Side-chain substitutions in a nanobody against a DUF3806 domain-containing protein

The target is a DUF3806 domain-containing protein, with the sequence: MALHYLSAVRLLHRADEDKARALYADVIEALEQHCTDVGVDWCGNELNITVLLTTDGEQYVAIAGRESLPWHDDRSEIGGWKAVHIDNAHGQSKVIYDTTAAEGEPPGDMSLEPLAEEVGTYVNGWRAEHGG

The starting binder is a nanobody, numbered sequentially along its chain: EVQLAESGGGLVEPGGSLRLSCAASGRGFIFPVMGWGRQAPGKQRELVATISILGLILYVDSVKGRFTISRDNAKNTVYLQMNSLKPEDTAVYYCNALARRPGGPLTLSWGQGTQVTVSS

Folding the sequences together gives this model.
Amino acid sequence: MALHYLSAVRLLHRADEDKARALYADVIEALEQHCTDVGVDWCGNELNITVLLTTDGEQYVAIAGRESLPWHDDRSEIGGWKAVHIDNAHGQSKVIYDTTAAEGEPPGDMSLEPLAEEVGTYVNGWRAEHGG
Amino acid sequence: EVQLAESGGGLVEPGGSLRLSCAASGRGFIFPVMGWGRQAPGKQRELVATISILGLILYVDSVKGRFTISRDNAKNTVYLQMNSLKPEDTAVYYCNALARRPGGPLTLSWGQGTQVTVSS
Repeated sequence: MALHYLSAVRLLHRADEDKARALYADVIEALEQHCTDVGVDWCGNELNITVLLTTDGEQYVAIAGRESLPWHDDRSEIGGWKAVHIDNAHGQSKVIYDTTAAEGEPPGDMSLEPLAEEVGTYVNGWRAEHGG
Repeated sequence: EVQLAESGGGLVEPGGSLRLSCAASGRGFIFPVMGWGRQAPGKQRELVATISILGLILYVDSVKGRFTISRDNAKNTVYLQMNSLKPEDTAVYYCNALARRPGGPLTLSWGQGTQVTVSS
């Protein structure tokens, strides 16, 4: 009953990924009505929902709130949705959707359909222009 | 490219302690899982401990209660505190990290290793 190293590493990664996907399943499902390659990603504790644009990961859309997404189901601090096209190949970024509110103001619009529609329209347009 | 830099190995008496450190780096890479393996002379590399970014941990049975893995997510650094060391813990200890760019494929990378010797 030996625990293979690669299996242990994959198990832990899957457990974190499953938690992130479960926490934001509604957002992921809304996005998936409009485009493909929706996932989750994190650097340190900074969680984002992603839509992959290139297979090497150099370009993607990152979706979060005013800051990164929390690793819990209390969404009170998200403050809206913000989607940003990250282009690491050219060192550029472009905000494509933003309903986030400044700290201390009423929360921004948390509706999923406008977010998903705008991101989907952007991603599909980008893919049509770039063959991808 | 991903680079892993281990430190903290050395010679220690049985019952002693050592603390290993490993910093992962690579422009644009994230490290969802980090850990430690070890390889004694003439043996296959084995799991020692592994930790996810959320703090889920696995240990090989032979080190449970004696070794503690932890990580500093801001620095992409993993640590192994080794207490109550035994001669059978003697090995080259290898840091490892599961790495990817956001949305990209997962790759398991290993460091060059640091020697731990437990001998009287």

All structures and binding changes described here are computational predictions, not experimental observations.

Mutant 1. The first substitution is L108->F, in CDR3 of the binder, where the leucine rests against the target's helical residue L6. Relative to the starting design, which is the initial reference, the mutant is predicted to bind better. The phenylalanine keeps the L6 contact and also reaches the target's Y5 and V9, while a few contacts elsewhere shift. A broad aromatic ring probably covers this nonpolar face of the helix more fully than leucine can. The mutant becomes the reference.

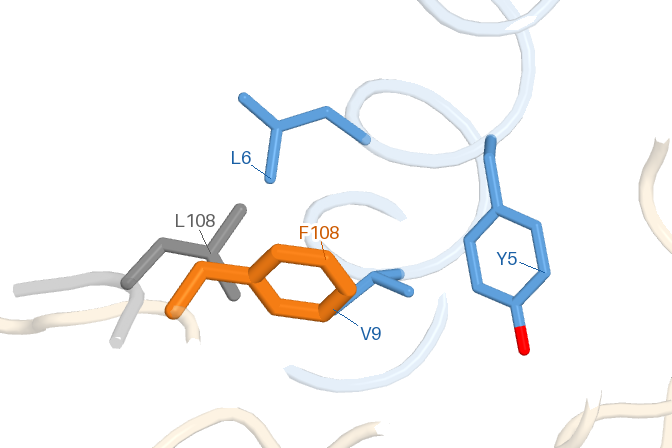
L108->F beside target residues Y5, L6 and V9, with the old side chain in gray, the new one in orange and the target's residues in blue. Dashes in these pictures mark polar contacts in a single prediction; the description keeps to bonds found in a majority of the models.

Mutant 2. S52->N and L54->E are made together in CDR2. The binder's S52 hydrogen-bonds to the target's D16, while L54 bonds to D16 through its backbone and lies against D16, W42 and W71. When the pair is modeled, the complex is strongly destabilized. No reliable binding arrangement emerges, so new contacts cannot be assigned. Glutamate would bring a negative charge close to D16, and asparagine may be too long to reproduce the serine's bond, but their effects cannot be separated. Both are discarded.

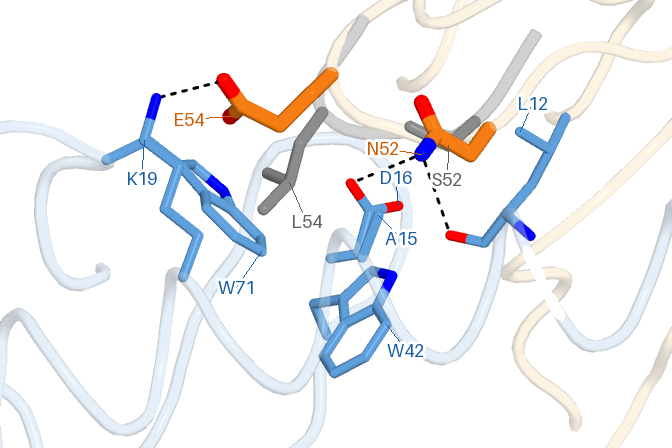
S52->N and L54->E, with target residues including D16, K19, W42 and W71.

Mutant 3. T50->Y replaces a small CDR2 residue that touches the target's L12. The predicted verdict is that binding worsens, and the position of the binder on the target becomes uncertain. Threonine already reaches the helix, so the much larger tyrosine plausibly holds the two surfaces apart. The binder keeps T50.

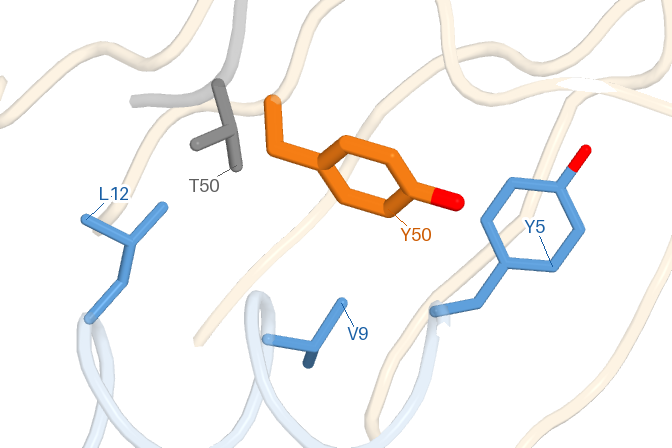
T50->Y, with target residues Y5, V9 and L12.

Mutant 4. G35->L in CDR1 is combined with L106->V in CDR3. The glycine only grazes the target's Y5, and the leucine contacts the target's H13. The computed result suggests that this mutant binds less strongly than the reference, and it yields no dependable structure of the complex. A side chain at position 35 may take up room that Y5 needs, although the shorter residue at 106 could also contribute. Neither substitution is retained.

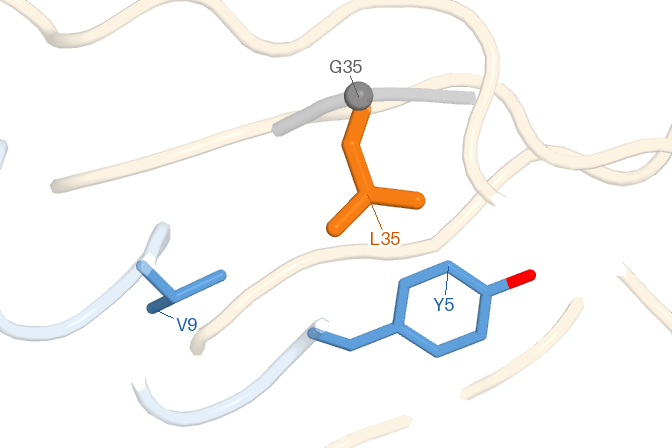
G35->L, with target residues Y5 and V9.

Mutant 5. N96->S and L98->E both alter CDR3. The binder's N96 lies against the target's Y5 and hydrogen-bonds to it, and L98 covers the target's V9 and H13. In the prediction, the mutant looks like a step backward, with no well-defined docking. Serine may be too short to reach Y5, and glutamate would put a charge against the nonpolar V9. Either could account for the loss, and the reference is unchanged.

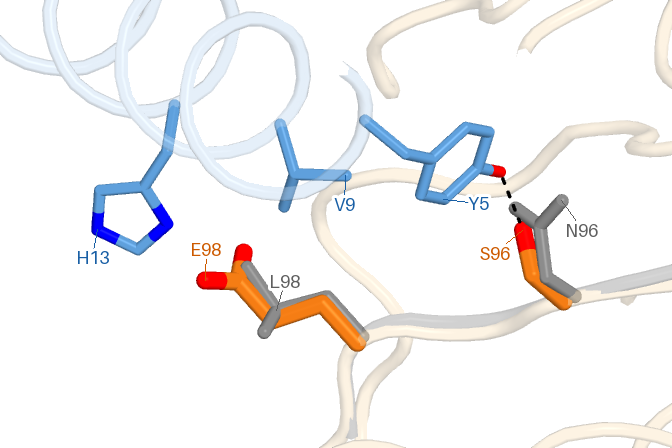
N96->S and L98->E, with target residues Y5, V9 and H13.

Mutant 6. G35->Q is paired with F108->S. The binder's G35 makes only marginal contact with the target's Y5, whereas F108 spans Y5, L6 and V9. Relative to the reference, the mutant is expected to bind far worse, and it cannot be placed on the target with confidence. Serine presumably leaves bare the patch that phenylalanine covers, while glutamine, like leucine before it, may crowd Y5. The share due to each is unknown, and both are dropped.

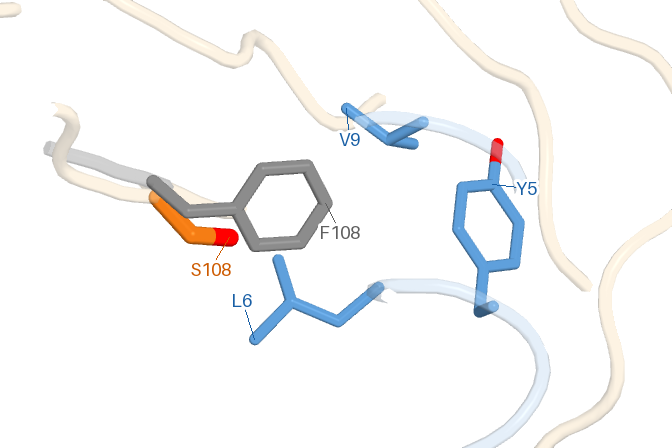
F108->S, laid onto the earlier design's pose, with target residues Y5, L6 and V9.

Mutant 7. S52->M changes only the CDR2 serine that hydrogen-bonds to the target's D16. When this substitution is modeled, the complex is destabilized and its geometry is left unresolved. Methionine has no hydroxyl to offer the carboxylate and needs more space. Taken with the asparagine of mutant 2, this suggests a site suited to a small hydrogen-bond donor. Serine stays.

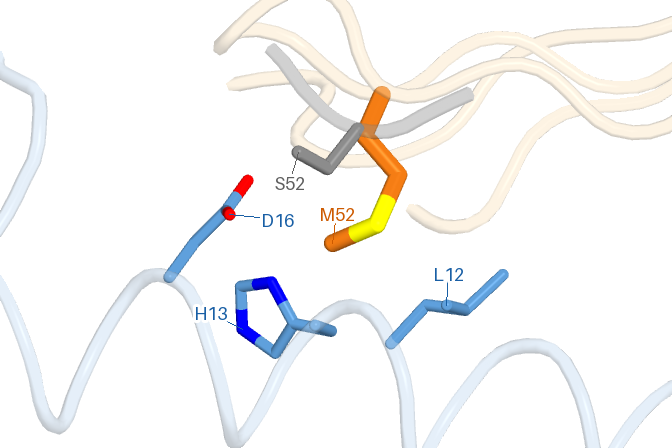
S52->M, with target residues L12, H13 and D16.

Mutant 8. V33->L adds a single carbon to a CDR1 side chain that sits among the target's V9, L12 and H13. The computed verdict is that binding worsens sharply, and no trustworthy complex is obtained. Both residues are hydrophobic, so shape is the likely cause: valine branches close to the backbone, whereas leucine carries its bulk farther out, toward the helix. A chemically conservative substitution can be disruptive where the fit is close. The reference keeps V33.

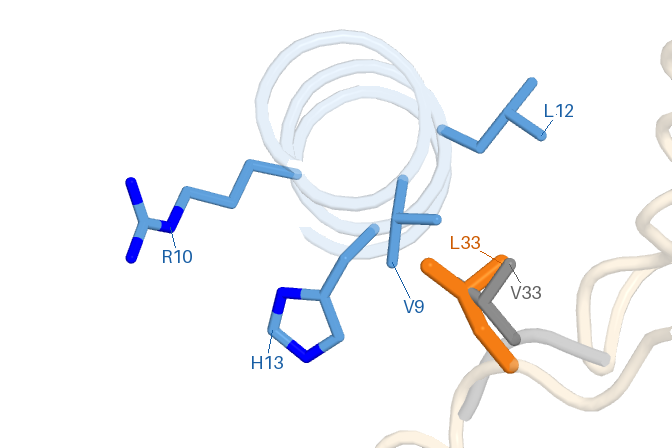
V33->L, with target residues V9, R10, L12 and H13.

Mutant 9. L98->K and P102->F are introduced together in CDR3. The leucine contacts the target's V9 and H13, and in the current reference the proline touches C43 on a target strand. This mutant appears, by prediction, to bind much less strongly than the reference, and its binding mode is unclear. Both mutants that put a charge at position 98 have now fared poorly, consistent with a need for a nonpolar residue. Neither isolates that position, however, and here the bulky ring at 102 may also interfere. Neither substitution is carried forward.

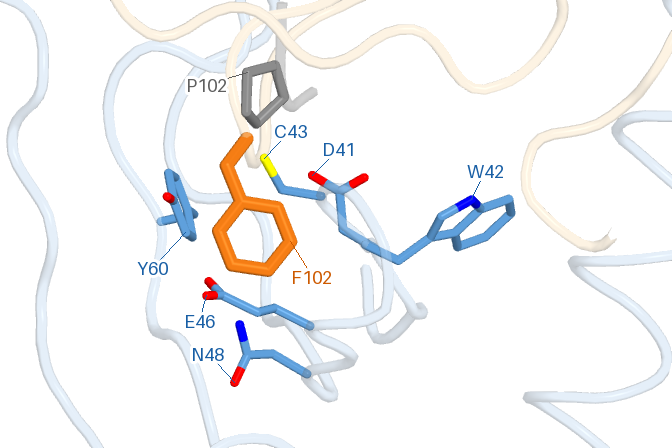
P102->F, with target residues including D41, C43 and Y60.

Mutant 10. I53->P in CDR2 accompanies G103->Y in CDR3. The binder's I53 leans on the target's W42 and makes a backbone hydrogen bond to D16, while the backbone of G103 bonds to the target's D41. On the computed evidence, the mutant looks like a setback, and no convincing placement is found. Proline lacks a backbone amide hydrogen and restricts the loop, and tyrosine adds bulk where glycine allows a close approach. Either might disturb the backbone contacts, and both are set aside.

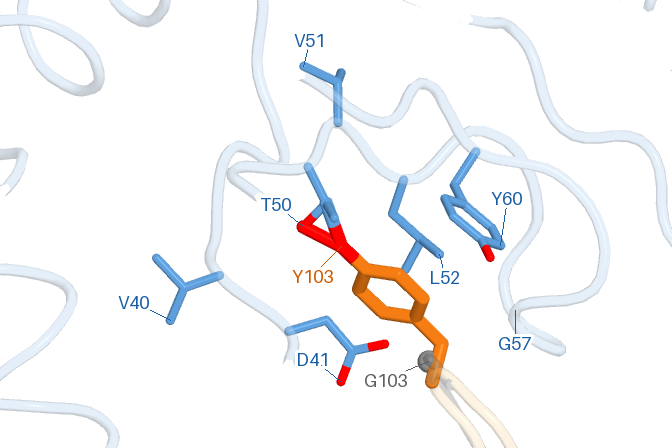
G103->Y, with target residues including D41, T50, L52 and Y60.

Mutant 11. I30->T in CDR1 is combined with L58->I in CDR2. The binder's I30 contacts the target's W42, and L58 only brushes the target's A8 and L12. Relative to the reference, the mutant is predicted to bind better. T30 preserves the W42 contact and I58 sits more firmly against A8 and L12, although the binder's L56 loses touch with the target's A15. The different branching of isoleucine may suit the helix surface, but the gain cannot be assigned to either substitution alone. Both enter the new reference.

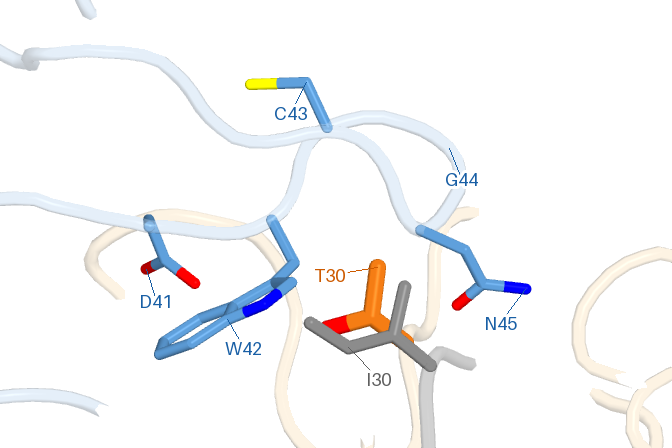
I30->T, with target residues including D41, W42 and C43.

Mutant 12. L54->K alters the CDR2 leucine that now contacts the target's D16, K19 and W71 and bonds to D16 through its backbone. When the lysine is modeled, the complex is greatly stabilized. K54 keeps the backbone bond and lies against D16, W42 and W71. Elsewhere, the binder's R101 gains contact with the target's G57 and E58, while I53 loses its bond to D16 and R100 loses a salt bridge to the target's E17. Lysine probably suits the site because its hydrocarbon stem can lie along the tryptophans while its positive charge complements D16, although no salt bridge is seen between them. This reading also fits the poor result of the glutamate-bearing mutant 2. The lysine mutant becomes the reference.

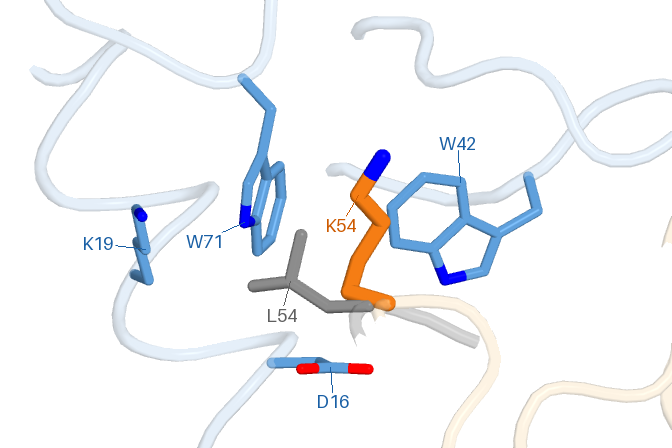
L54->K, with target residues D16, K19, W42 and W71.

Mutant 13. I53->Y replaces the CDR2 isoleucine that rests on the target's W42. The predicted verdict is that binding worsens greatly. Yet Y53 touches W42 and N45 of the target, hydrogen-bonds to the N45 backbone and restores the backbone bond to D16. The binder's T30 also gains a bond to the target's D41, while K54 loses contact with W42. The contacts do not readily explain so large a decline, and they show that added hydrogen bonds need not improve a design. I53 is retained.

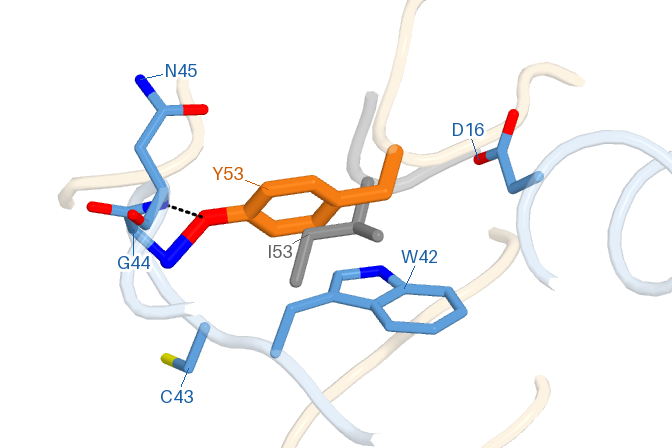
I53->Y, with target residues including D16, W42 and N45.

Mutant 14. P102->L and L106->S both lie in CDR3. In this reference the proline contacts the target's D41, C43 and Y60, and the leucine contacts H13. The prediction indicates that the mutant binds more strongly than the reference. L102 stays against D41 and Y60, S106 scarcely reaches H13, and the binder's R100 and R101 give up some contacts. The gain is not evident from these contacts; replacing proline may let the loop relax, or serine may better suit a partly exposed position. The pair is carried forward together.

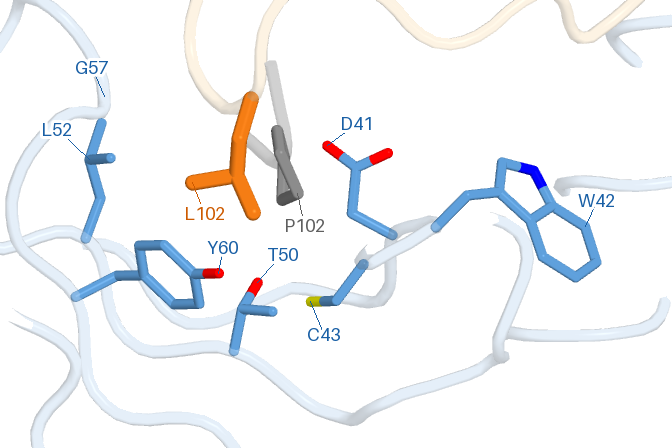
P102->L, with target residues including D41, C43 and Y60.

Mutant 15. I53->N places a polar amide in CDR2, where the isoleucine now touches the target's W42 and N45. By prediction, the mutant looks like a large step backward. N53 hydrogen-bonds to W42, but the close nonpolar fit is gone, and the binder's T30 also loses contact with W42. Together with the tyrosine and proline mutants, this suggests that the site prefers the shape and nonpolar character of isoleucine to an extra hydrogen bond. The substitution is rejected.

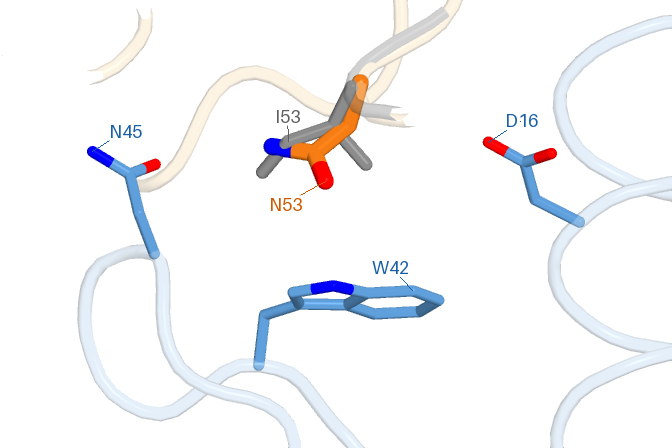
I53->N, with target residues D16, W42 and N45.

The best design overall is mutant 14, which carries I30->T, L54->K, L58->I, P102->L, L106->S and L108->F and is predicted, with a confidently modeled interface, to bind far better than the starting design. Its sequence is: EVQLAESGGGLVEPGGSLRLSCAASGRGFTFPVMGWGRQAPGKQRELVATISIKGLIIYVDSVKGRFTISRDNAKNTVYLQMNSLKPEDTAVYYCNALARRLGGPSTFSWGQGTQVTVSS

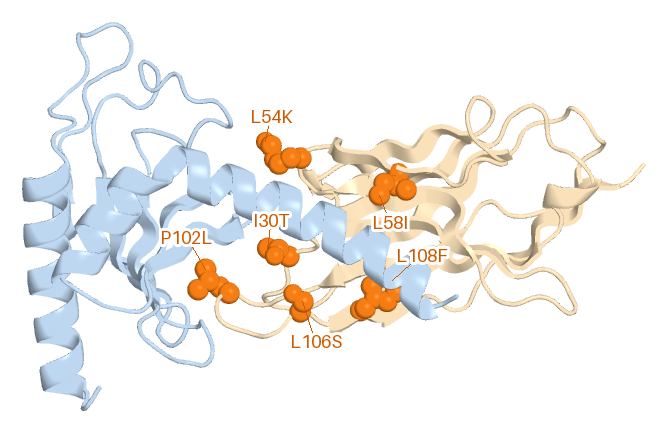
The final complex, with the target in pale blue, the binder in pale orange and the side chains that differ from the start as orange spheres.

The predictions favor a binder that covers the target's helical face, from Y5 to H13, with closely fitted, mostly nonpolar side chains. These are an aromatic ring at binder position 108, valine at 33, threonine at 50, leucine at 98 and isoleucine at 58, with the binder's N96 hydrogen-bonding to the target's Y5. Around the target's D16, W42 and W71, they favor serine at 52, isoleucine at 53 and lysine at 54. The binder's CDR3 meets the target's strands through a salt bridge from R100 to D41 and through L102 against D41 and Y60.

The clearest things to avoid are extra bulk at binder positions 33, 50 and 52, and tyrosine or asparagine at 53. Paired substitutions argue more tentatively against replacing the glycines at 35 and 103, placing a charge at 98 or an acid at 54, and shrinking residue 108. In these models, matching the target's shape and local charge matters more than adding contacts.